Interviewer: A tryptophan in a loop stands out at this site on a BON domain-containing protein from Burkholderiales.

The target sequence is: MSFRTCRFPRLRTLIAAALAGVFTISAKAEGAVLQNWFDDPFLQVSSDMPGCPQPRGPYMTEAERTSEAHSRIERGTSCWLAGACAEPNSYRYDASIAQAVGRQADKEVFNGSSIWLTVQRRFIRAEGCVTDRRQAQAIERWLGGIADVERVIVEVMQGTRDRPPYRTMEAPK

The starting minibinder, 77 residues long, is: MSAEELVKSIDKNDPSNKEIVDKLIDQAAERLKKLIEEGDSEESLKEQAEIRKIIKMLWELKYEIQKNDKKQKLKEQ

Here is the predicted structure of the unmutated complex.
Amino acid sequence: MSFRTCRFPRLRTLIAAALAGVFTISAKAEGAVLQNWFDDPFLQVSSDMPGCPQPRGPYMTEAERTSEAHSRIERGTSCWLAGACAEPNSYRYDASIAQAVGRQADKEVFNGSSIWLTVQRRFIRAEGCVTDRRQAQAIERWLGGIADVERVIVEVMQGTRDRPPYRTMEAPK
Amino acid sequence: MSAEELVKSIDKNDPSNKEIVDKLIDQAAERLKKLIEEGDSEESLKEQAEIRKIIKMLWELKYEIQKNDKKQKLKEQ
């Protein structure tokens, strides 16, 4: 009795390929697409903890973008209207802040961590994983010394095993 | 053509208009700064309010141009 039917590995391969293809097709749905709609700076300054989940950062759906665009104008003008900024929208500072961080990044401050930064309206949000609380405090102090930074928000976890205190790139709710 | 009519006439589907809108924002902000320095007469305060409205419209337009450009680039992929 010949087992020529046992030589259909191509059928199993085709089925697996079809299933993988199905999972990738839905990424084109416009309502499910995460984009950095406003081109807010988003950079990783350290990657020493490979199990650390990547934050969502400035990435959002188009629906979230529409809501954000309205409120962004109000938040962006407050510093200028108060006379504290020269730029008519504080989001205009963010590219220079990100460039300064990238040039000045202190390896000792971030050593052993996996940290992403989002820069928005002179705020730096630091998200990721640190070795301990002292490192989180050192990162906050270091970022607060960057020119034109108004506020630093640190939302990190120690190690990589807890639930992250930040939204991740995985699709939300 | 009023400033408001000019802003409304800008094609939000043309990505090159983002740079034009940025320049208009800078010009409007510079004019507003000069009006604030001139003082708080009733006429100055009315013009300041009008320019603040125009600046808001220009930021809304910039964000719409940026959105439309990203959507077009996604379709081309």
């Amino acid at each position: 009795m010949s087992f020529r039917t046992c030589r259909f590995p191509r059928l199993r391969t085709l089925i697996a390929a079809a299933l993988a293809g199905v999972f990738t097709i839905s990424a084109k749905a416009e309502g499910a697409v995460l984009q950095n709609w406003f081109d807010d700076p988003f950079l990783q300054v350290s990657s020493d903890m490979p199990g650390c989940p990547q934050p969502r950062g400035p990435y959002m759906t188009e629906a979230e973008r529409t809501s954000e665009a309205h409120s962004r104008i109000e938040r962006g003008t407050s510093c200028w209207l108060a006379g504290a900024c020269a730029e008519p929208n504080s989001y205009r500072y963010d590219a220079s802040i990100a460039q300064a961080v990238g040039r000045q990044a202190d390896k000792e401050v971030f050593n052993g961590s996996s940290i992403w930064l989002t820069v928005q309206r002179r705020f730096i949000r630091a998200e990721g994983c640190v070795t301990d609380r002292r490192q989180a405090q050192a990162i906050e102090r270091w970022l607060g010394g960057i020119a034109d930074v108004e506020r630093v928000i640190v939302e990190v976890m120690q190690g990589t095993r807890d639930r992250p205190p930040y939204r991740t790139m995985e699709a939300p709710k | 053509m009023s400033a408001e009519e000019l802003v409304k006439s800008i094609d939000k589907n043309d990505p090159s208009n983002k740079e034009i809108v940025d320049k208009l924002i800078d010009q409007a902000a510079e004019r507003l700064k000069k009006l604030i320095e001139e003082g708080d007469s009733e006429e100055s305060l009315k013009e300041q309010a009008e320019i603040r409205k125009i600046i808001k419209m220009l930021w809304e337009l910039k964000y719409e141009i940026q959105k439309n450009d990203k959507k077009q680039k996604l379709k081309e992929q």

How do they meet?

Designer: The binder's third helix runs past target Ile73, Arg65 and that tryptophan, Trp37, while its second helix faces target Trp80, Pro88 and Arg92. All structures and effects here are computed, not measured, with each effect drawn from comparing predicted interfaces. Each step is judged against the parent sequence, the best design so far.

Interviewer: The first step is p.Asp22Lys/p.Leu74Gln. Binder Asp22 forms a salt bridge with target Arg92, and Leu74 rests against target Gln35. What happens?

Designer: The pair is predicted to destabilize the complex severely, leaving no reliable pose. Lysine probably repels the arginine, though either change could contribute.

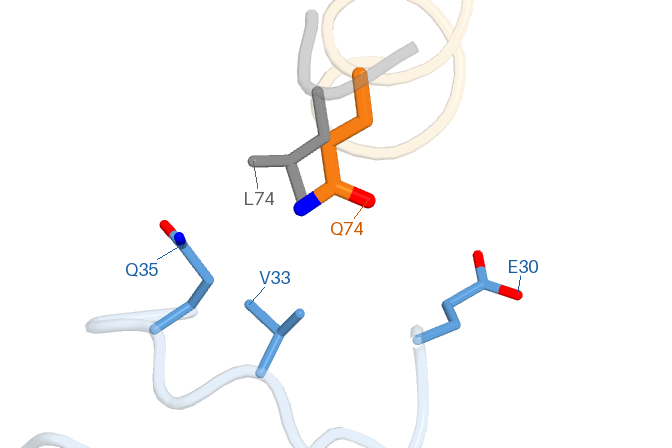
Here p.Leu74Gln is overlaid on the parent pose near target Glu30, Val33 and Gln35, with the old side chain gray, the new orange and target residues blue. The close-ups each come from a single predicted structure, whose polar contacts are dashed; the text goes by what most predictions agree on, which may be fewer bonds.

Interviewer: What about p.Glu64His/p.Lys71Arg/p.Leu74His? Along helix 3, Glu64 pairs with target Arg65, Lys71 meets target Trp37 and Glu62, and Leu74 touches target Gln35.

Designer: A large destabilization is predicted, and the binder's placement becomes uncertain. Arginine keeps lysine's charge, so the lost acid is a plausible cause, but nothing isolates it here.

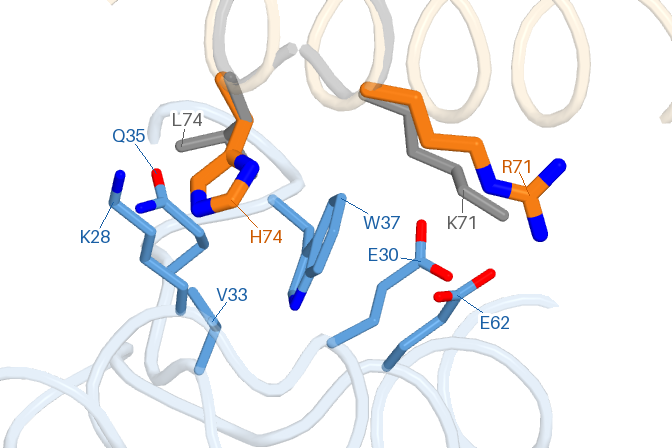
The parent pose carries p.Lys71Arg/p.Leu74His near target Gln35, Trp37 and Glu62.

Interviewer: Next is p.Ser16Lys/p.Lys67Phe/p.Lys70His. Binder Ser16 has no steady partner. Both lysines lie against target Trp37, with Lys67 also beside target Arg65 and Lys70 bridging to target Asp39.

Designer: This is predicted to destabilize the complex. Phe67 contacts target Trp37, Phe38 and Arg65, while His70 touches Trp37 and hydrogen-bonds to target Gln35. The salt bridge disappears, as does binder Tyr63's backbone hydrogen bond with Arg65, and binder Lys71 nears that arginine's like charge. Those costs may outweigh the new packing.

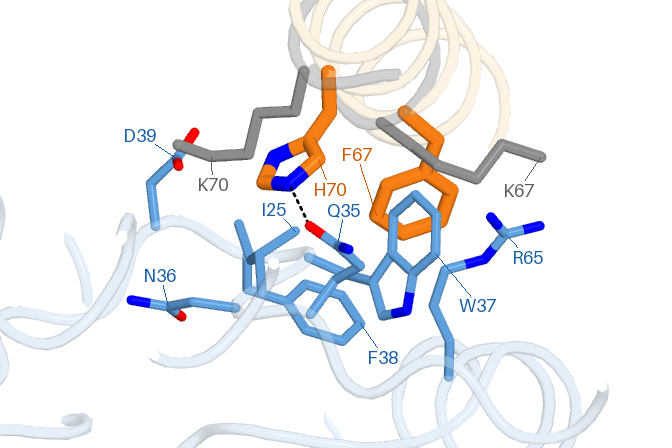
The changes p.Lys67Phe/p.Lys70His appear with target Gln35, Trp37, Phe38, Asp39 and Arg65.

Interviewer: And p.Tyr63His/p.Lys67Arg? Binder Tyr63 nestles among target Phe38, Arg72 and Ile73, hydrogen-bonding with Arg72 and Arg65. Lys67 neighbors target Trp37 and Arg65.

Designer: The complex is predicted to be far less stable, with no dependable arrangement. Histidine may fill the tyrosine's space poorly, and arginine retains a positive charge beside Arg65.

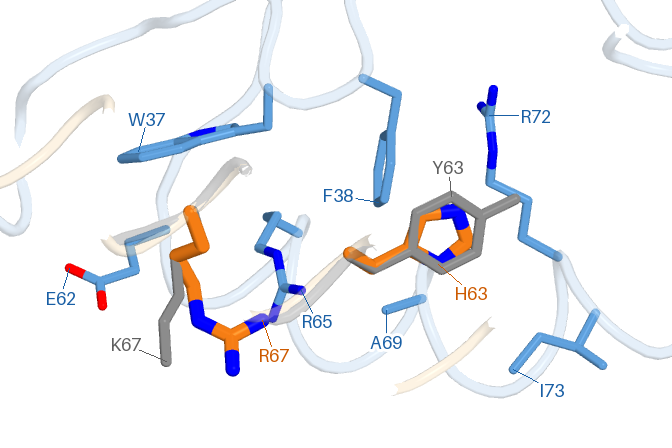
An overlay on the parent pose shows p.Tyr63His/p.Lys67Arg among target Trp37, Phe38, Arg65, Arg72 and Ile73.

Interviewer: In p.Glu60Leu/p.Lys67Asp, binder Glu60 starts against target Ile73, and Lys67 against target Trp37 and Arg65. How does that fare?

Designer: It is predicted to destabilize the complex greatly, and no trustworthy pose emerges. Aspartate could complement Arg65 but may be too short to cover Trp37. The leucine's share is unknown.

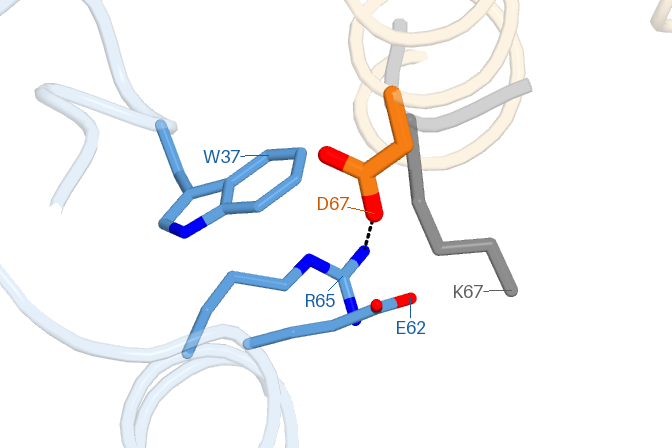
The change p.Lys67Asp is shown with target Trp37, Glu62 and Arg65.

Interviewer: Then comes p.Leu32Glu/p.Lys70Val. Leu32, in helix 2, leans on target Trp80, while Lys70 reaches target Trp37 and Asp39.

Designer: Strong destabilization is predicted, without a settled pose. A carboxylate probably suits the Trp80 ring poorly, and valine cannot replace lysine's salt bridge.

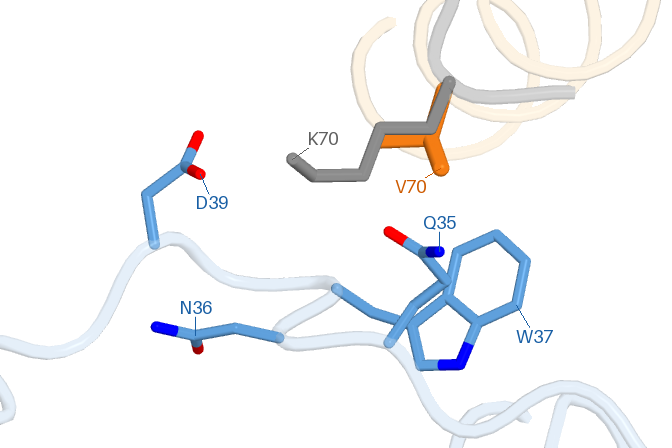
Laid onto the parent pose, p.Lys70Val sits by target Gln35, Asn36, Trp37 and Asp39.

Interviewer: What does p.Arg52Ile do alone? That helix 3 arginine only grazes target Leu81.

Designer: It is predicted to destabilize the complex sharply, leaving the binder's position unresolved. So faint a contact does not explain the result.

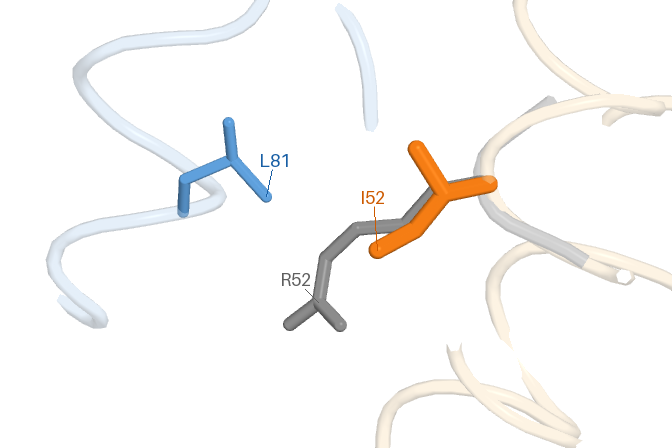
Target Leu81 is drawn beside p.Arg52Ile, superimposed on the parent pose.

Interviewer: Consider p.Lys67Gln/p.Leu74Gln, replacing the lysine beside target Trp37 and Arg65 and the leucine on target Gln35.

Designer: The prediction is a much less stable complex with no credible pose. Removing the like charge near Arg65 is not enough in this pairing, perhaps because the glutamines offer less nonpolar surface.

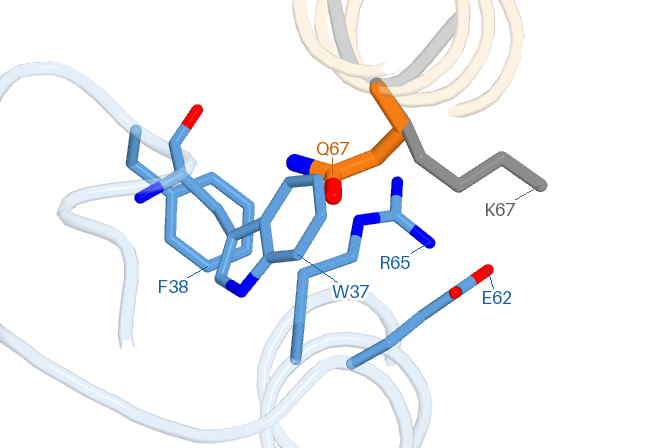
The parent pose holds p.Lys67Gln near target Trp37, Phe38, Glu62 and Arg65.

Interviewer: How about p.Ala3Leu/p.Glu4Phe/p.Trp59Phe? The helix 1 residues make no lasting contact, while binder Trp59 lies against target Ile73, Asn89 and Arg92.

Designer: Together they are predicted to destabilize the complex heavily, and the docking is uncertain. Phenylalanine may not span the surface that tryptophan covers, though the helix 1 changes could also matter.

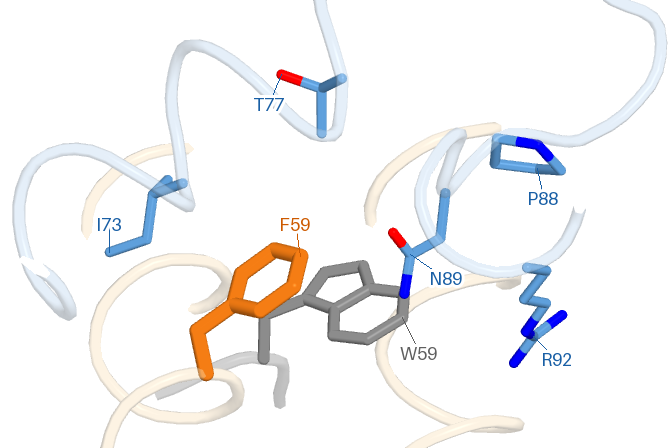
The change p.Trp59Phe appears among target Ile73, Thr77, Pro88, Asn89 and Arg92.

Interviewer: And p.Arg52Gln/p.Trp59Ala, which changes that same tryptophan and the arginine skimming target Leu81?

Designer: Predicted stability falls steeply, with no clear placement. Alanine removes the whole ring system, which fits a need for bulk there, but the effect of losing Arg52 cannot be separated.

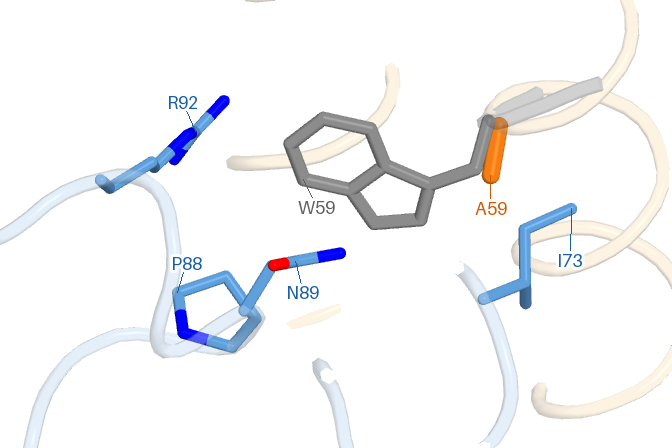
Overlaid on the parent pose, p.Trp59Ala faces target Ile73, Pro88, Asn89 and Arg92.

Interviewer: Next is p.Asp22Glu/p.Ala29Asn/p.Lys56Phe. Asp22 pairs with target Arg92, Ala29 sits on target Pro88, and Lys56 brushes target Ile73 and Glu74.

Designer: This is predicted to destabilize the complex markedly, giving no reliable pose. Asparagine may crowd Pro88, although the longer acid or the new ring could equally be responsible.

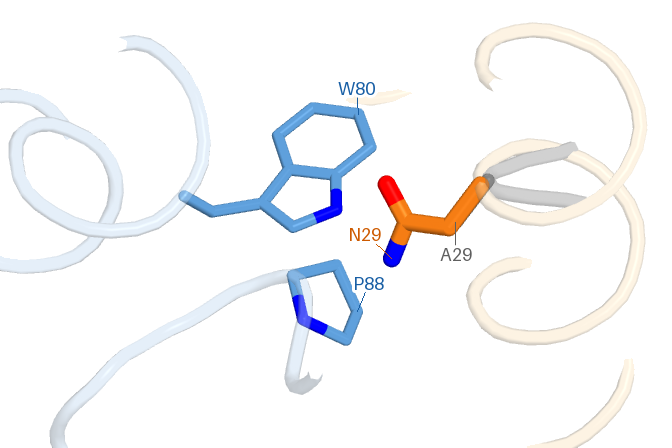
Target Trp80 and Pro88 accompany p.Ala29Asn, placed on the parent pose.

Interviewer: What of p.Glu64Gln, at the binder's salt bridge to target Arg65?

Designer: On its own it is predicted to destabilize the complex greatly, and the pose becomes doubtful. Glutamine is similar in size but neutral, so the negative charge is probably what counts.

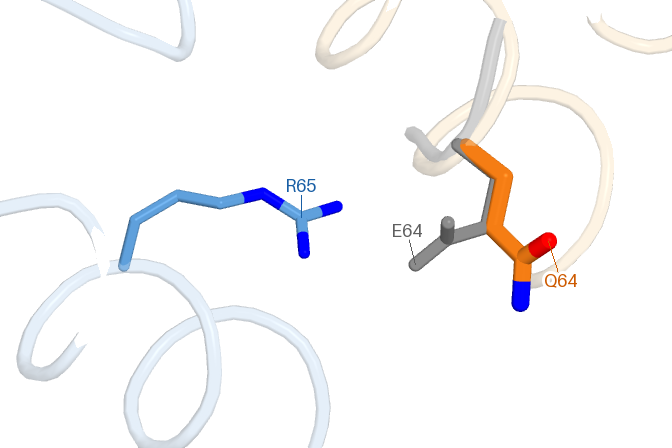
The change p.Glu64Gln is set on the parent pose beside target Arg65.

Interviewer: Now take p.Glu30Asp/p.Lys67Phe/p.Lys70His. Binder Glu30, in helix 2, has no steady contact. The lysines flank target Trp37, with Lys67 near target Arg65 and Lys70 paired with target Asp39.

Designer: This is predicted to stabilize the complex, and it becomes the parent sequence. Phe67 lies against target Trp37, Glu62 and Arg65. His70 touches Trp37 and hydrogen-bonds to target Asp39 and the Asn36 backbone. Binder Leu74 also reaches Trp37, although Lys71 loses its packing against Glu62.

Interviewer: How does that square with the earlier step containing the same two rings?

Designer: Here histidine keeps a link to Asp39 and binder Tyr63 keeps its backbone bond, which may let the aromatic packing pay off. Yet the sequences differ only at binder positions 16 and 30, neither in steady contact, so the contacts don't explain why the rings settle differently.

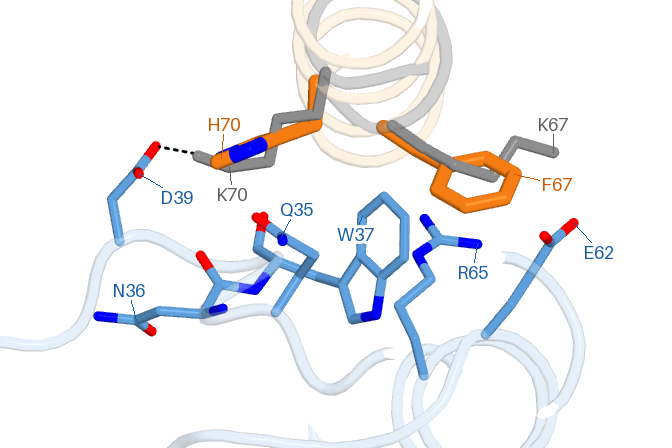
The changes p.Lys67Phe/p.Lys70His are shown with target Asn36, Trp37, Asp39, Glu62 and Arg65.

Interviewer: What follows from p.Lys62Tyr? Binder Lys62, in helix 3, sits close to target Arg92.

Designer: A more stable complex is predicted, so the tyrosine is carried forward. It makes no steady target contact itself, but binder Ile25 now meets target Pro88, and Tyr63 gains a hydrogen bond to target Asn89. Relief of charge repulsion probably lets the neighboring surfaces settle together.

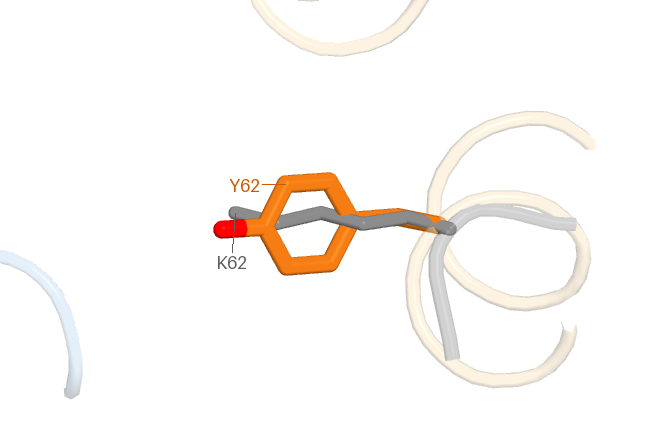
The change p.Lys62Tyr is shown, with no target residue near enough to draw.

Interviewer: And p.Leu32Tyr/p.Ile36Lys, in helix 2? Leu32 touches target Trp80, while binder Ile36 has no regular partner.

Designer: The pair is predicted to stabilize the complex and joins the parent sequence. Tyr32 stays against Trp80, Lys36 makes no lasting contact, and binder Lys56 now rests on target Ile73. An aromatic ring may suit the tryptophan better, though neither change is tested alone.

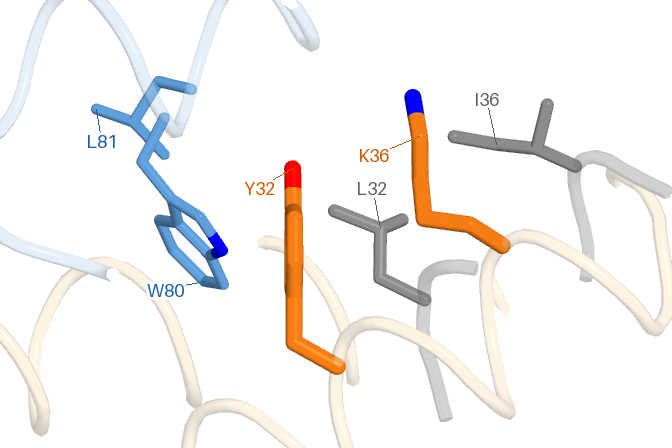
Target Trp80 and Leu81 are drawn with p.Leu32Tyr/p.Ile36Lys.

Interviewer: Then there is p.Lys56Leu/p.Glu60Lys/p.Tyr63Arg. All three old residues touch target Ile73. Lys56 also bridges to target Glu74, and Tyr63 engages target Phe38, Arg65, Arg72 and Asn89.

Designer: These are predicted to destabilize the complex. Leu56 contacts target Thr77 instead, and Lys60 scarcely reaches Ile73. Arg63 keeps some packing but loses the hydrogen bonds to Arg72 and Asn89 and brings a like charge beside Arg72. That repulsion, the lost polar links and thinner cover over Ile73 may all contribute.

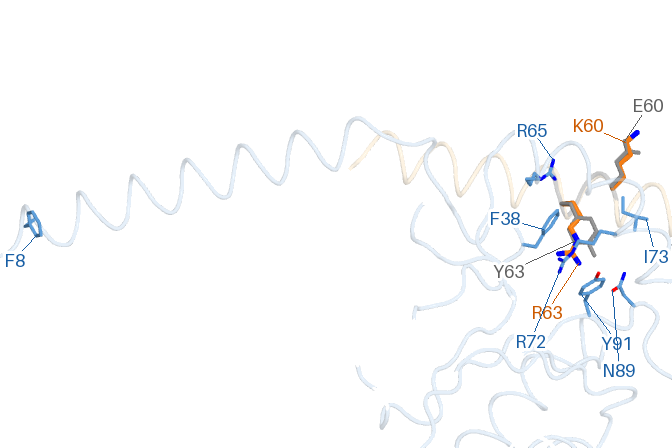
The changes p.Glu60Lys/p.Tyr63Arg appear among target Phe38, Arg65, Arg72, Ile73 and Asn89.

Interviewer: What about p.Ala29Glu/p.Ile55Ala/p.His70Phe? Ala29 meets target Trp80 and Pro88, and binder Ile55 also touches Trp80. His70 lies on target Trp37, hydrogen-bonding to that loop's backbone and Asp39.

Designer: Major destabilization is predicted, and the binder shifts. Glu29 contacts target Thr77 and Pro88. Binder Ala55 and Tyr32 are off Trp80, which binder Lys33 now touches. Phe70 lies along the loop without hydrogen bonds. Both the disturbed Trp80 patch and the missing polar ring atoms are plausible causes.

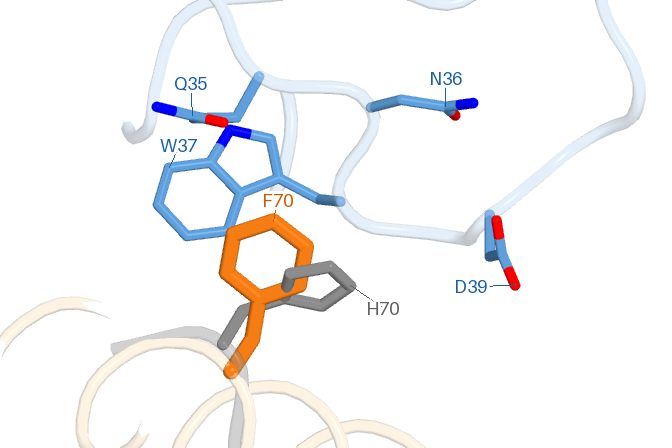
The change p.His70Phe is shown beside target Gln35, Asn36, Trp37 and Asp39.

Interviewer: And p.Gln66Tyr? Binder Gln66 rests on target Phe38, hydrogen-bonding to its backbone and to target Asp39.

Designer: That change is predicted to destabilize the complex strongly. Tyr66 still touches Phe38, but glutamine's hydrogen bonds vanish, as do binder His70's bonds to the target backbone at Asn36 and Trp37. This loop seems to need a well-placed amide more than extra bulk.

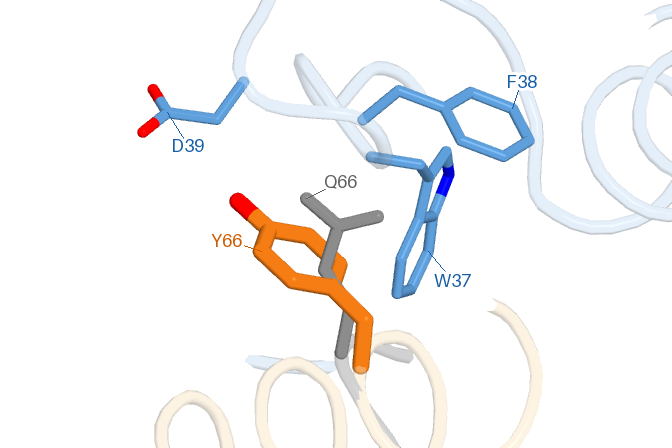
Target Trp37, Phe38 and Asp39 are drawn around p.Gln66Tyr.

Interviewer: Which design comes out best overall?

Designer: The one carrying p.Glu30Asp/p.Leu32Tyr/p.Ile36Lys/p.Lys62Tyr/p.Lys67Phe/p.Lys70His, whose complex is predicted to be far more stable than the starting one.

Its sequence is: MSAEELVKSIDKNDPSNKEIVDKLIDQAADRYKKLKEEGDSEESLKEQAEIRKIIKMLWELYYEIQFNDHKQKLKEQ

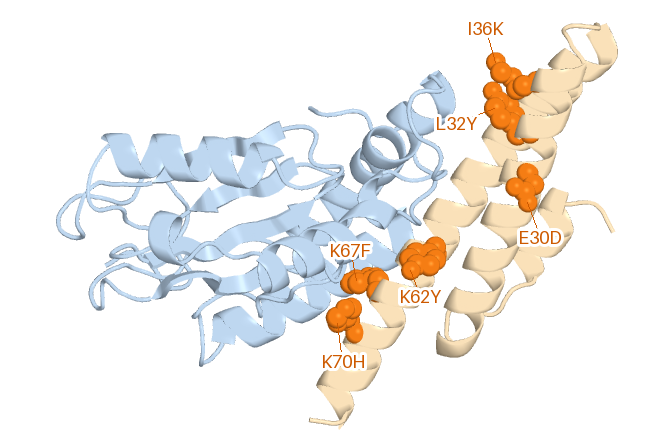
The whole final complex shows the target in pale blue and the binder in pale orange, with side chains that differ from the start as orange spheres.

Interviewer: So what does this target want from a binder?

Designer: At the target's Trp37 loop, the predictions favor packing combined with hydrogen bonds: an amide at binder position 66, and phenylalanine at 67 with histidine at 70, although that pair's benefit depends on the surrounding sequence. Over target Ile73, they favor keeping the binder's large aromatics, Trp59 and Tyr63. Around target Trp80 and Pro88, the preferred binder has a small Ala29, an aromatic Tyr32 and a nonpolar Ile55. The evidence for both patches comes from combined changes.

The target's arginines appear to call for acids, with binder Glu64 facing Arg65 and binder Asp22 and Asp26 facing Arg92. Binder Arg52 is worth keeping too, though its contacts don't reveal why. The predictions argue against positive charge beside target Arg92 or Arg72, acids in the Trp80 patch, and trading the hydrogen bonds to the Trp37 loop for bulk alone.